Designing a minibinder against a Brevibacillus spore germination protein domain

The target was a bacterial spore germination immunoglobulin-like domain-containing protein from Brevibacillus, possibly a single domain of it: MKEDSQQAFRDVKVAESTVTYTVTGKASVFEGTYQYAVKQNGKVVAEGFGTASKGGPEWGTFTQKITIPSSKLTKNQPLTVELFEIDQESGEMKNKMVLPLK

The starting design was a 91-residue minibinder: SPYNLPVSFLAELAASPDGREHYREMKRTLREMQQALDAVEAEHPGDAALIAEYEEQYDEFNRSLFTFQRLLIAEIKRRRREKKGGKGKKQ

Backbone model:
């Protein structure tokens, strides 16, 4: 009886592919934090808070790195990022800016 | 992890009389965490493990703050409905 002896591969890894976007600018936002949402076809594919170097009313710089798994994206479709704040008194979105990422 | 806060704890904070102050403190903390990460990247650019540790902490707290904001907004809206609804005019 022969056993198959075939360990031809070692330390093999599979990693999920990702896409990274960098959004830069200046912001005057409450406590130096803003929110972002990346959307495709009306669906949010990434979101969170970002920070600026200074809080409002001063203008600070920001660099927002956004990494999205390729599995969340549809090929050859527009992708946008929204930057905004939520007013802590009303709970409503304010100061919204929409930008294409591709 | 001190940065991955349980939802029940965040709900308690959001419902407290100081919920908006907690929100402000958490936003400031996130900004300080970004500054610390930036400093680590500048001072120790080759230490990938240290950088990854700071990034993970930032990402955890970012998510906790996101959860807290949603809870706080829900509380603000609830309080607004209580002031408007159910009280009929007396005059």
């Amino acid at each position: 009886m022969k056993e198959d002896s075939q360990q031809a591969f070692r330390d093999v890894k599979v990693a999920e592919s990702t896409v990274t976007y960098t959004v830069t600018g200046k912001a005057s936002v409450f406590e130096g934090t803003y929110q972002y949402a990346v959307k495709q076809n009306g669906k949010v594919v990434a979101e969170g808070f970002g920070t600026a170097s200074k809080g409002g009313p001063e203008w600070g710089t920001f660099t927002q790195k956004i990494t999205i798994p390729s599995s969340k994206l549809t090929k050859n479709q527009p992708l946008t990022v929204e930057l905004f704040e939520i007013d802590q008194e009303s709970g409503e979105m304010k100061n919204k800016m929409v930008l294409p990422l591709k | 992890s001190p940065y991955n806060l349980p939802v029940s704890f965040l709900a308690e904070l959001a419902a407290s009389p100081d919920g908006r102050e907690h929100y402000r403190e958490m936003k400031r903390t996130l900004r300080e965490m970004q500054q610390a990460l930036d400093a680590v990247e500048a001072e120790h650019p080759g230490d990938a493990a240290l950088i990854a540790e700071y990034e993970e902490q930032y990402d955890e707290f970012n998510r906790s703050l996101f959860t807290f904001q949603r809870l706080l907004i829900a509380e603000i809206k609830r309080r607004r409905r209580e002031k408007k609804g159910g009280k009929g005019k007396k005059q």

Structures and outcomes were computed, not measured, with each mutation's effect judged from a predicted interface.

The binder lay with helices 2 and 3 across the target's strands and adjoining loops. Helix 2 ran past target F30, E31, T33 and T51, while helix 3 covered target E47 to F49 and reached I86 and G91. Target F49 sat between the helices, against binder L30, N62, L65, F66 and Q69. Each round mutated the binder's best sequence so far, called the parent sequence.

1. R20P changed a helix 2 arginine that formed a salt bridge with target E89. The variant was expected to be a far weaker binder, and the parent sequence stayed. It could not be placed reliably on the target. Proline removed the charge and, lacking a backbone amide hydrogen, may also have distorted the helix.

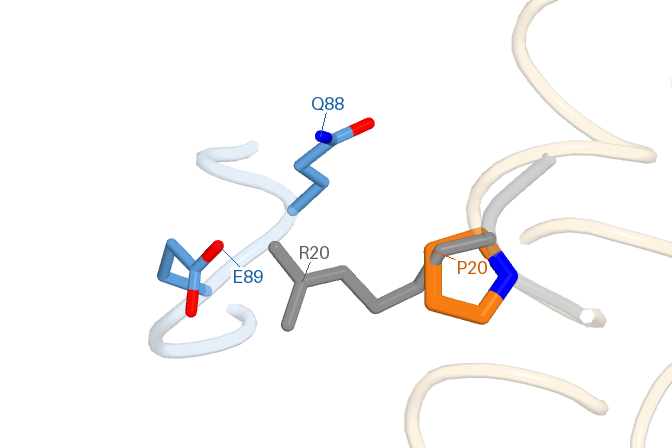
R20P overlaid on the parent's pose near target Q88 and E89, with the old side chain gray, the new one orange and target residues blue. Only one of the repeated predictions is pictured each time, with dashes for its possible hydrogen bonds; some don't hold up in repeat predictions, and the text doesn't count them.

2. R24N shortened a helix 2 residue lying against target F30 and E31. A stronger binder was expected, and this became the parent sequence. N24 kept the F30 contact and hydrogen-bonded to target Q88, while binder K27 lost its bond to the F30 backbone. A short, neutral amide seemed well suited to reaching between these target loops.

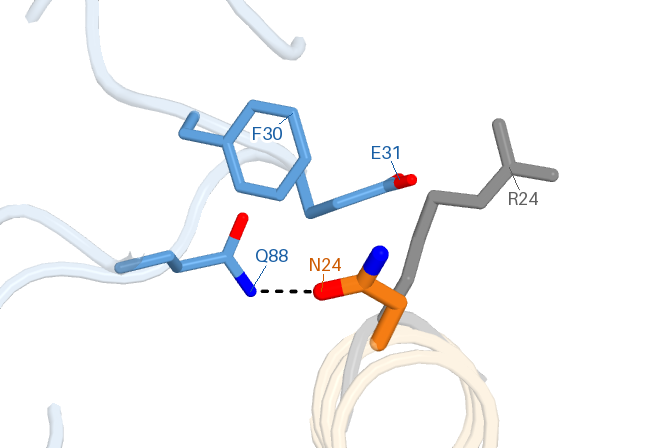
R24N with target F30, E31 and Q88.

3. Y23W/E55P/L65I altered Y23, which touched target Q88; E55, which grazed target K65; and L65, which rested on target F49. The combination was expected to bind far more weakly and was dropped. No dependable binding position emerged. A proline within helix 3 was a plausible cause, though the bulkier tryptophan or branched isoleucine could have contributed.

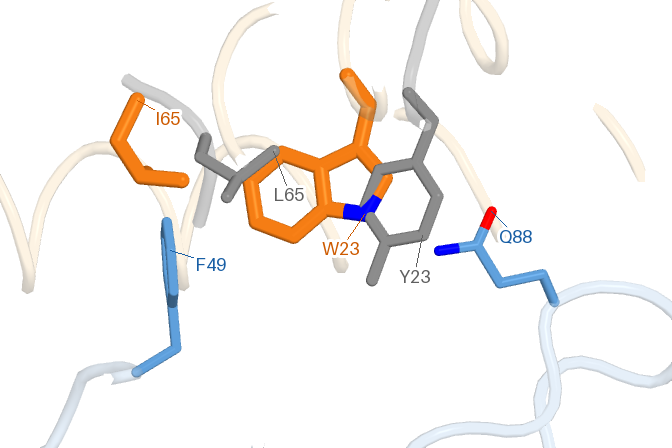
L65I and Y23W with target F49 and Q88.

4. L30Y/Q35E/I76V replaced L30, which sat against target F49 and T51, and two fringe residues, binder Q35 near target S53 and I76 near target Q88 to G91. The expectation was a much weaker binder, so the parent sequence remained. The complex was too uncertain to read, but tyrosine may have crowded the space beside F49.

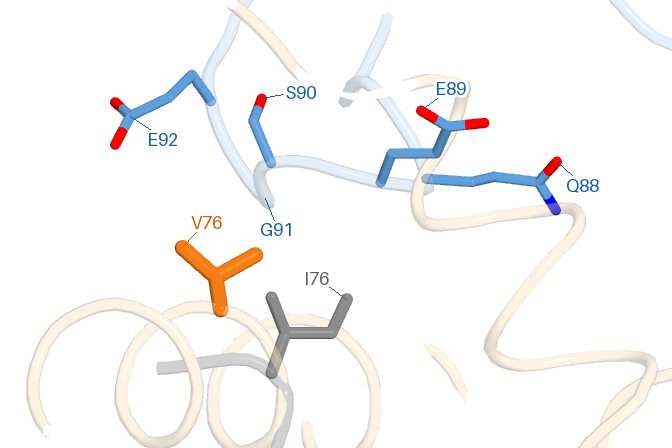
I76V overlaid on the parent's pose, with target Q88 to E92.

5. N24D/R31Y/F66L changed N24, at target F30 and Q88; R31, at target G32 and T51; and F66, over target E47 to F49. This variant was expected to be a weaker binder and was set aside. D24 still bonded to Q88 but put a negative charge near target E31, a likely source of repulsion. Y31 bonded to the target S53 backbone, L66 lost G48, and binder K27 and R28 lost contacts with E31.

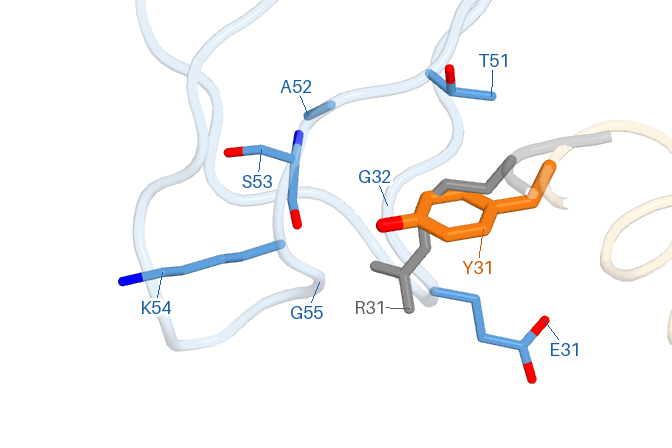
R31Y with target E31, G32 and T51 to G55.

6. Y23F/K27M/Q69S involved Y23, against target Q88; K27, which touched target E31 and hydrogen-bonded to T33; and Q69, which bonded to target Q35 and touched F49 and I86. Together they were expected to make a stronger binder, and all were carried forward. F23 now reached F49, M27 lay along target F30, E31 and T33 with a backbone hydrogen bond to T33, and S69 retained only F49. Binder I76 and K77 gained contact with target Q88 and G91, respectively. Less polar groups and a smaller residue at 69 may have allowed closer seating, although no mutation was tested alone.

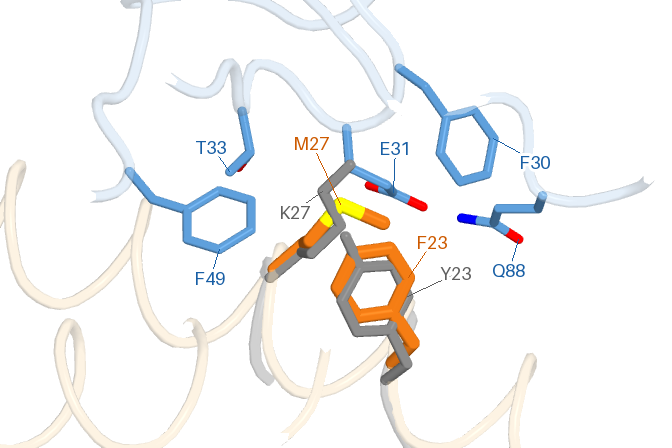
K27M and Y23F with target F30, E31, T33, F49 and Q88.

7. R31N/L65M/K77L replaced R31, which bonded to the target E31 backbone and touched G32 and T51; L65, on target F49; and K77, which touched target G91 and formed a salt bridge with E92. Expected binding fell sharply, leaving the parent sequence in place. The binder's position was unresolved. Losing two long, positive side chains near acidic residues may have mattered.

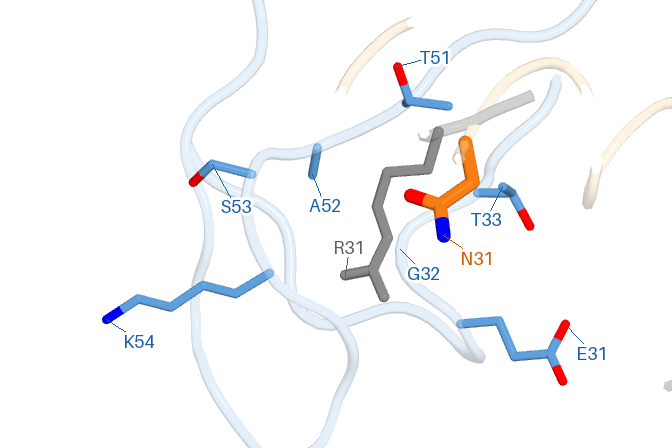
R31N with target E31 to T33 and T51 to K54.

8. E41K/F66V/R80K changed E41, which had no consistent target partner; F66, against target Q35 and E47 to F49; and R80, which bonded to the target E89 backbone and touched S90. The result was expected to be a stronger binder and became the parent sequence. V66 still covered E47 to F49, K80 only brushed its loop, and K41 stayed clear. Binder R70 gained a salt bridge with target E47, and R31 reached target K54 and the S53 backbone. Valine may have made room, or the added positive charge may have suited this acidic surface.

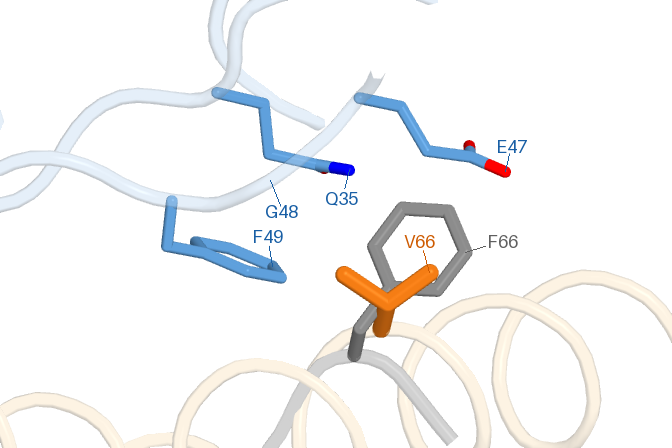
F66V with target Q35, E47, G48 and F49.

9. I76L reshaped a helix 3 side chain resting against target Q88 and S90. The leucine version was expected to be a weaker binder, so isoleucine stayed. L76 touched target G91 instead, binder K77 lost G91 and its E92 salt bridge, and binder R20 lost a hydrogen bond to Q88. As the two residues are isomers, shape probably mattered more than hydrophobicity.

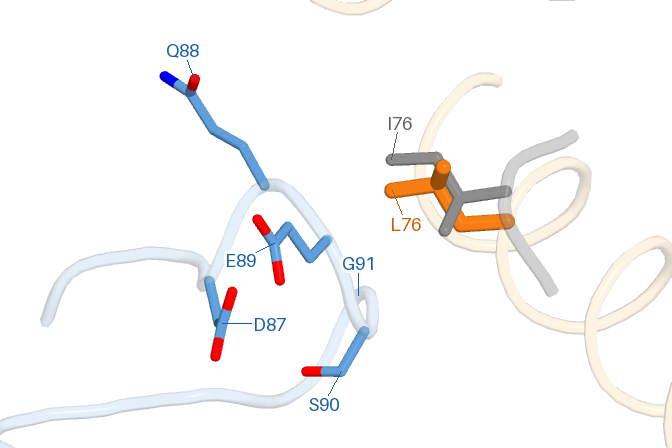
I76L with target D87 to G91.

10. M27L/N62L/V66A altered M27, along target F30, E31 and T33; N62, hydrogen-bonded to the target F49 backbone; and V66, over target E47 to F49. A far weaker binder was expected, and none was kept. No trustworthy arrangement was found. Leucine could not supply N62's side-chain hydrogen bond, and alanine may have left a gap.

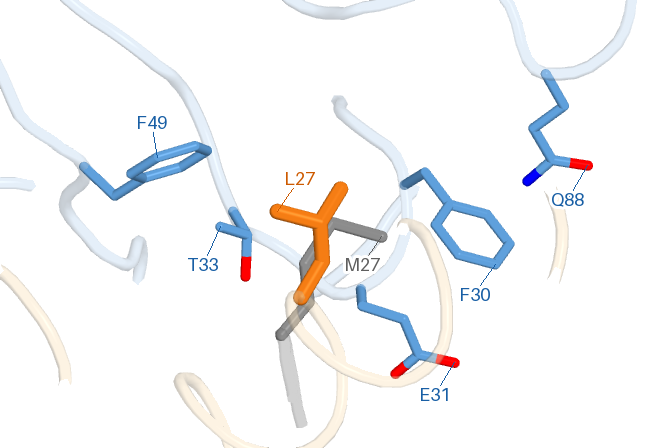
M27L with target F30, E31, T33, F49 and Q88.

11. R28M/R31K/L65T replaced R28, salt-bridged to target E31; R31, which spanned target G32, T51, S53 and K54; and L65, on target F49. These were expected to yield a weaker binder and were discarded. M28 still touched E31 and T65 still touched F49. K31 took over the salt bridge but lost G32, S53 and K54, suggesting that charge alone did not replace arginine's reach and hydrogen bonding.

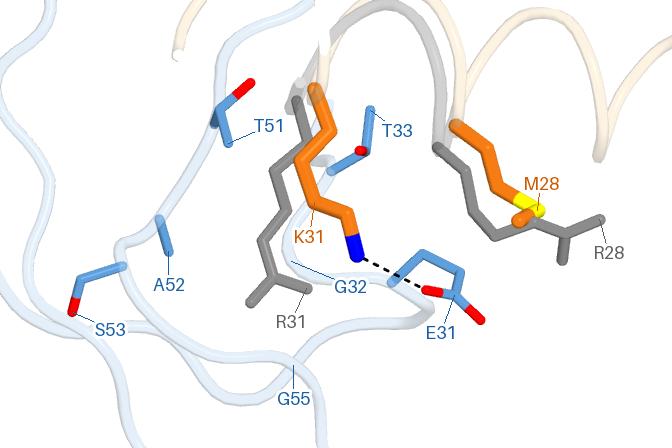
R31K and R28M with target E31 to T33, T51 to S53 and G55.

12. M27T/V66Y/R70N changed M27, along target F30, E31 and T33; V66, over target E47 to F49; and R70, paired with target E47. The parent sequence held, as the variant was expected to be a much weaker binder. T27 kept only T33 and N70 lost steady contact. Y66 hydrogen-bonded to E47, which apparently did not offset the lost salt bridge and reduced packing.

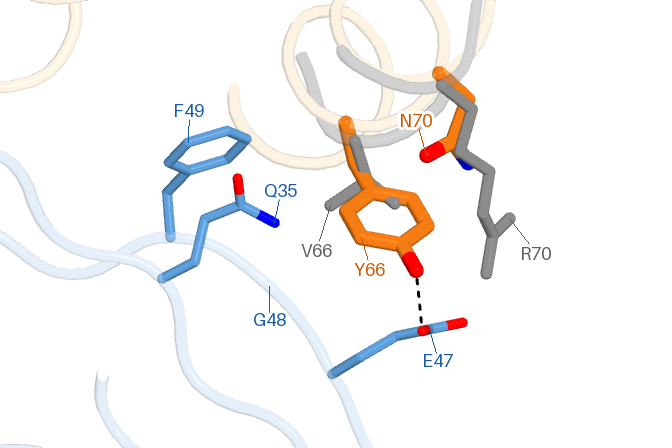
V66Y and R70N with target Q35, E47, G48 and F49.

13. F23I/R31F/R70K exchanged F23, against target F49 and Q88; R31, bonded to the target S53 backbone; and R70, paired with target E47. This set was expected to bind much more weakly and was not retained. K70 preserved the salt bridge, but I23 fell out of contact and F31 touched S53 without bonding to it. The changes at 23 and 31 were therefore the likelier causes.

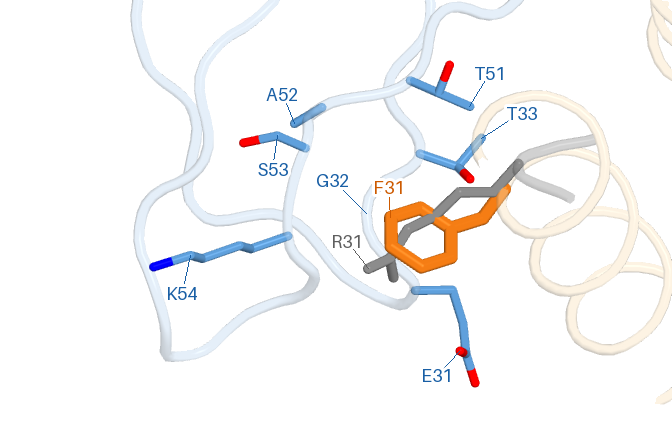
R31F with target E31 to T33 and T51 to K54.

14. R20F/N24M/Y58E replaced R20 and N24, both hydrogen-bonded to target Q88, and Y58, which skimmed target F49 to T51. The prediction pointed to a far weaker binder, and the parent sequence stood. F20 touched Q88 and M24 touched target F30, but both hydrogen bonds vanished and E58 had no lasting partner. Binder M27 also lost its bond to target T33. Q88 seemed to need polar partners as well as cover.

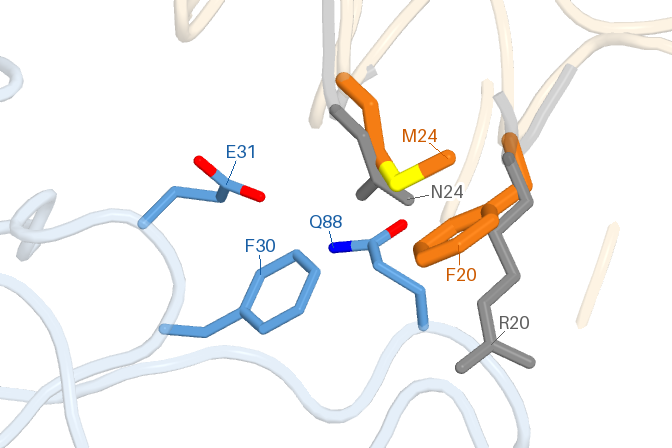
N24M and R20F with target F30, E31 and Q88.

15. R20Q/R31I/K77R altered R20, bonded to target Q88; R31, reaching target S53 and K54; and K77, paired with target E92. The variant was expected to be a markedly weaker binder and was dropped. Q20 and R77 bonded to the backbones of target Q88 and G91, respectively, but the E92 salt bridge disappeared. I31 reached only target T33 and T51, so losing the S53 bond probably contributed too.

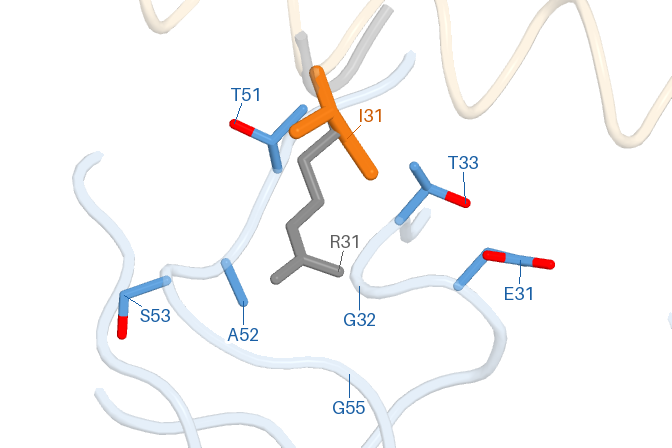
R31I with target E31 to T33, T51 to S53 and G55.

16. L30E/R70Q/K80S changed L30, against target F49 and T51; R70, paired with target E47; and K80, on the edge of target E89 and S90. A far weaker binder was expected, and the parent sequence was retained. The binding position could not be established. Burying a carboxylate beside F49 while removing E47's partner was probably costly.

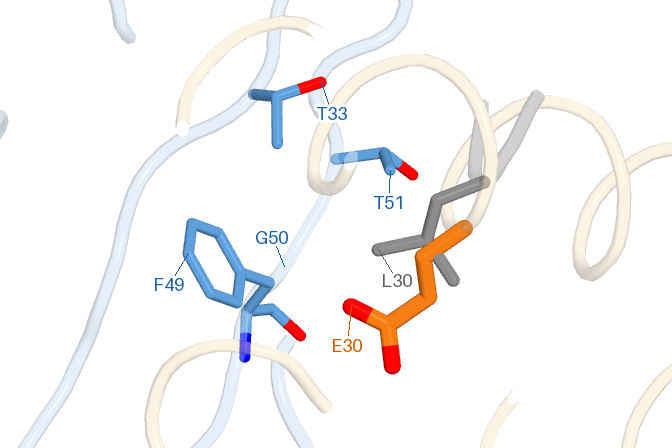
L30E overlaid on the parent's pose, with target T33, F49, G50 and T51.

The best design came from round 8 and carried Y23F/R24N/K27M/E41K/F66V/Q69S/R80K. It had a confidently predicted interface and was expected to be a far stronger binder than the start: SPYNLPVSFLAELAASPDGREHFNEMMRTLREMQQALDAVKAEHPGDAALIAEYEEQYDEFNRSLVTFSRLLIAEIKRRKREKKGGKGKKQ

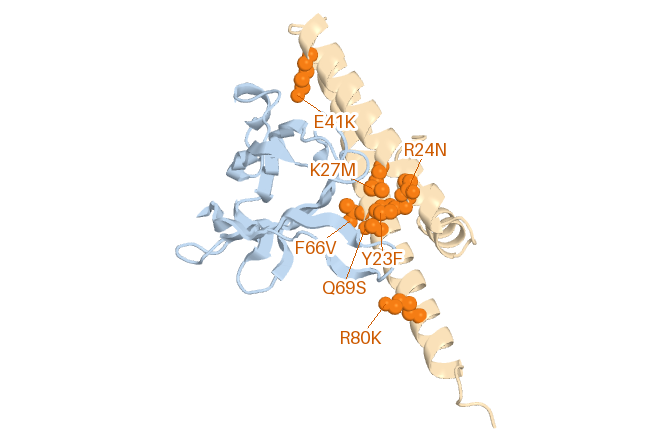
The final complex, with the target pale blue, the binder pale orange and side chains that differ from the start as orange spheres.

The predictions favored a largely nonpolar cradle around target F49, built from binder F23, L30 and L65, with compact V66 and S69 and with N62 bonding to its backbone. They also favored flexible M27 along target F30 to T33, and isoleucines at 73 and 76 against the stretch from target I86 to G91. Around this center, they favored hydrogen-bonding R20 and neutral N24 at target Q88, arginine at 31 reaching target S53, and positive residues at 28, 70 and 77 facing target E31, E47 and E92.

They disfavored helix prolines, acidic residues near target E31 or F49, leucine at 76, and every tested replacement of binder L30, R31 or L65. Only the mutations R20P, R24N and I76L were tested alone, so the other preferences rested on combinations or contacts and remained less certain.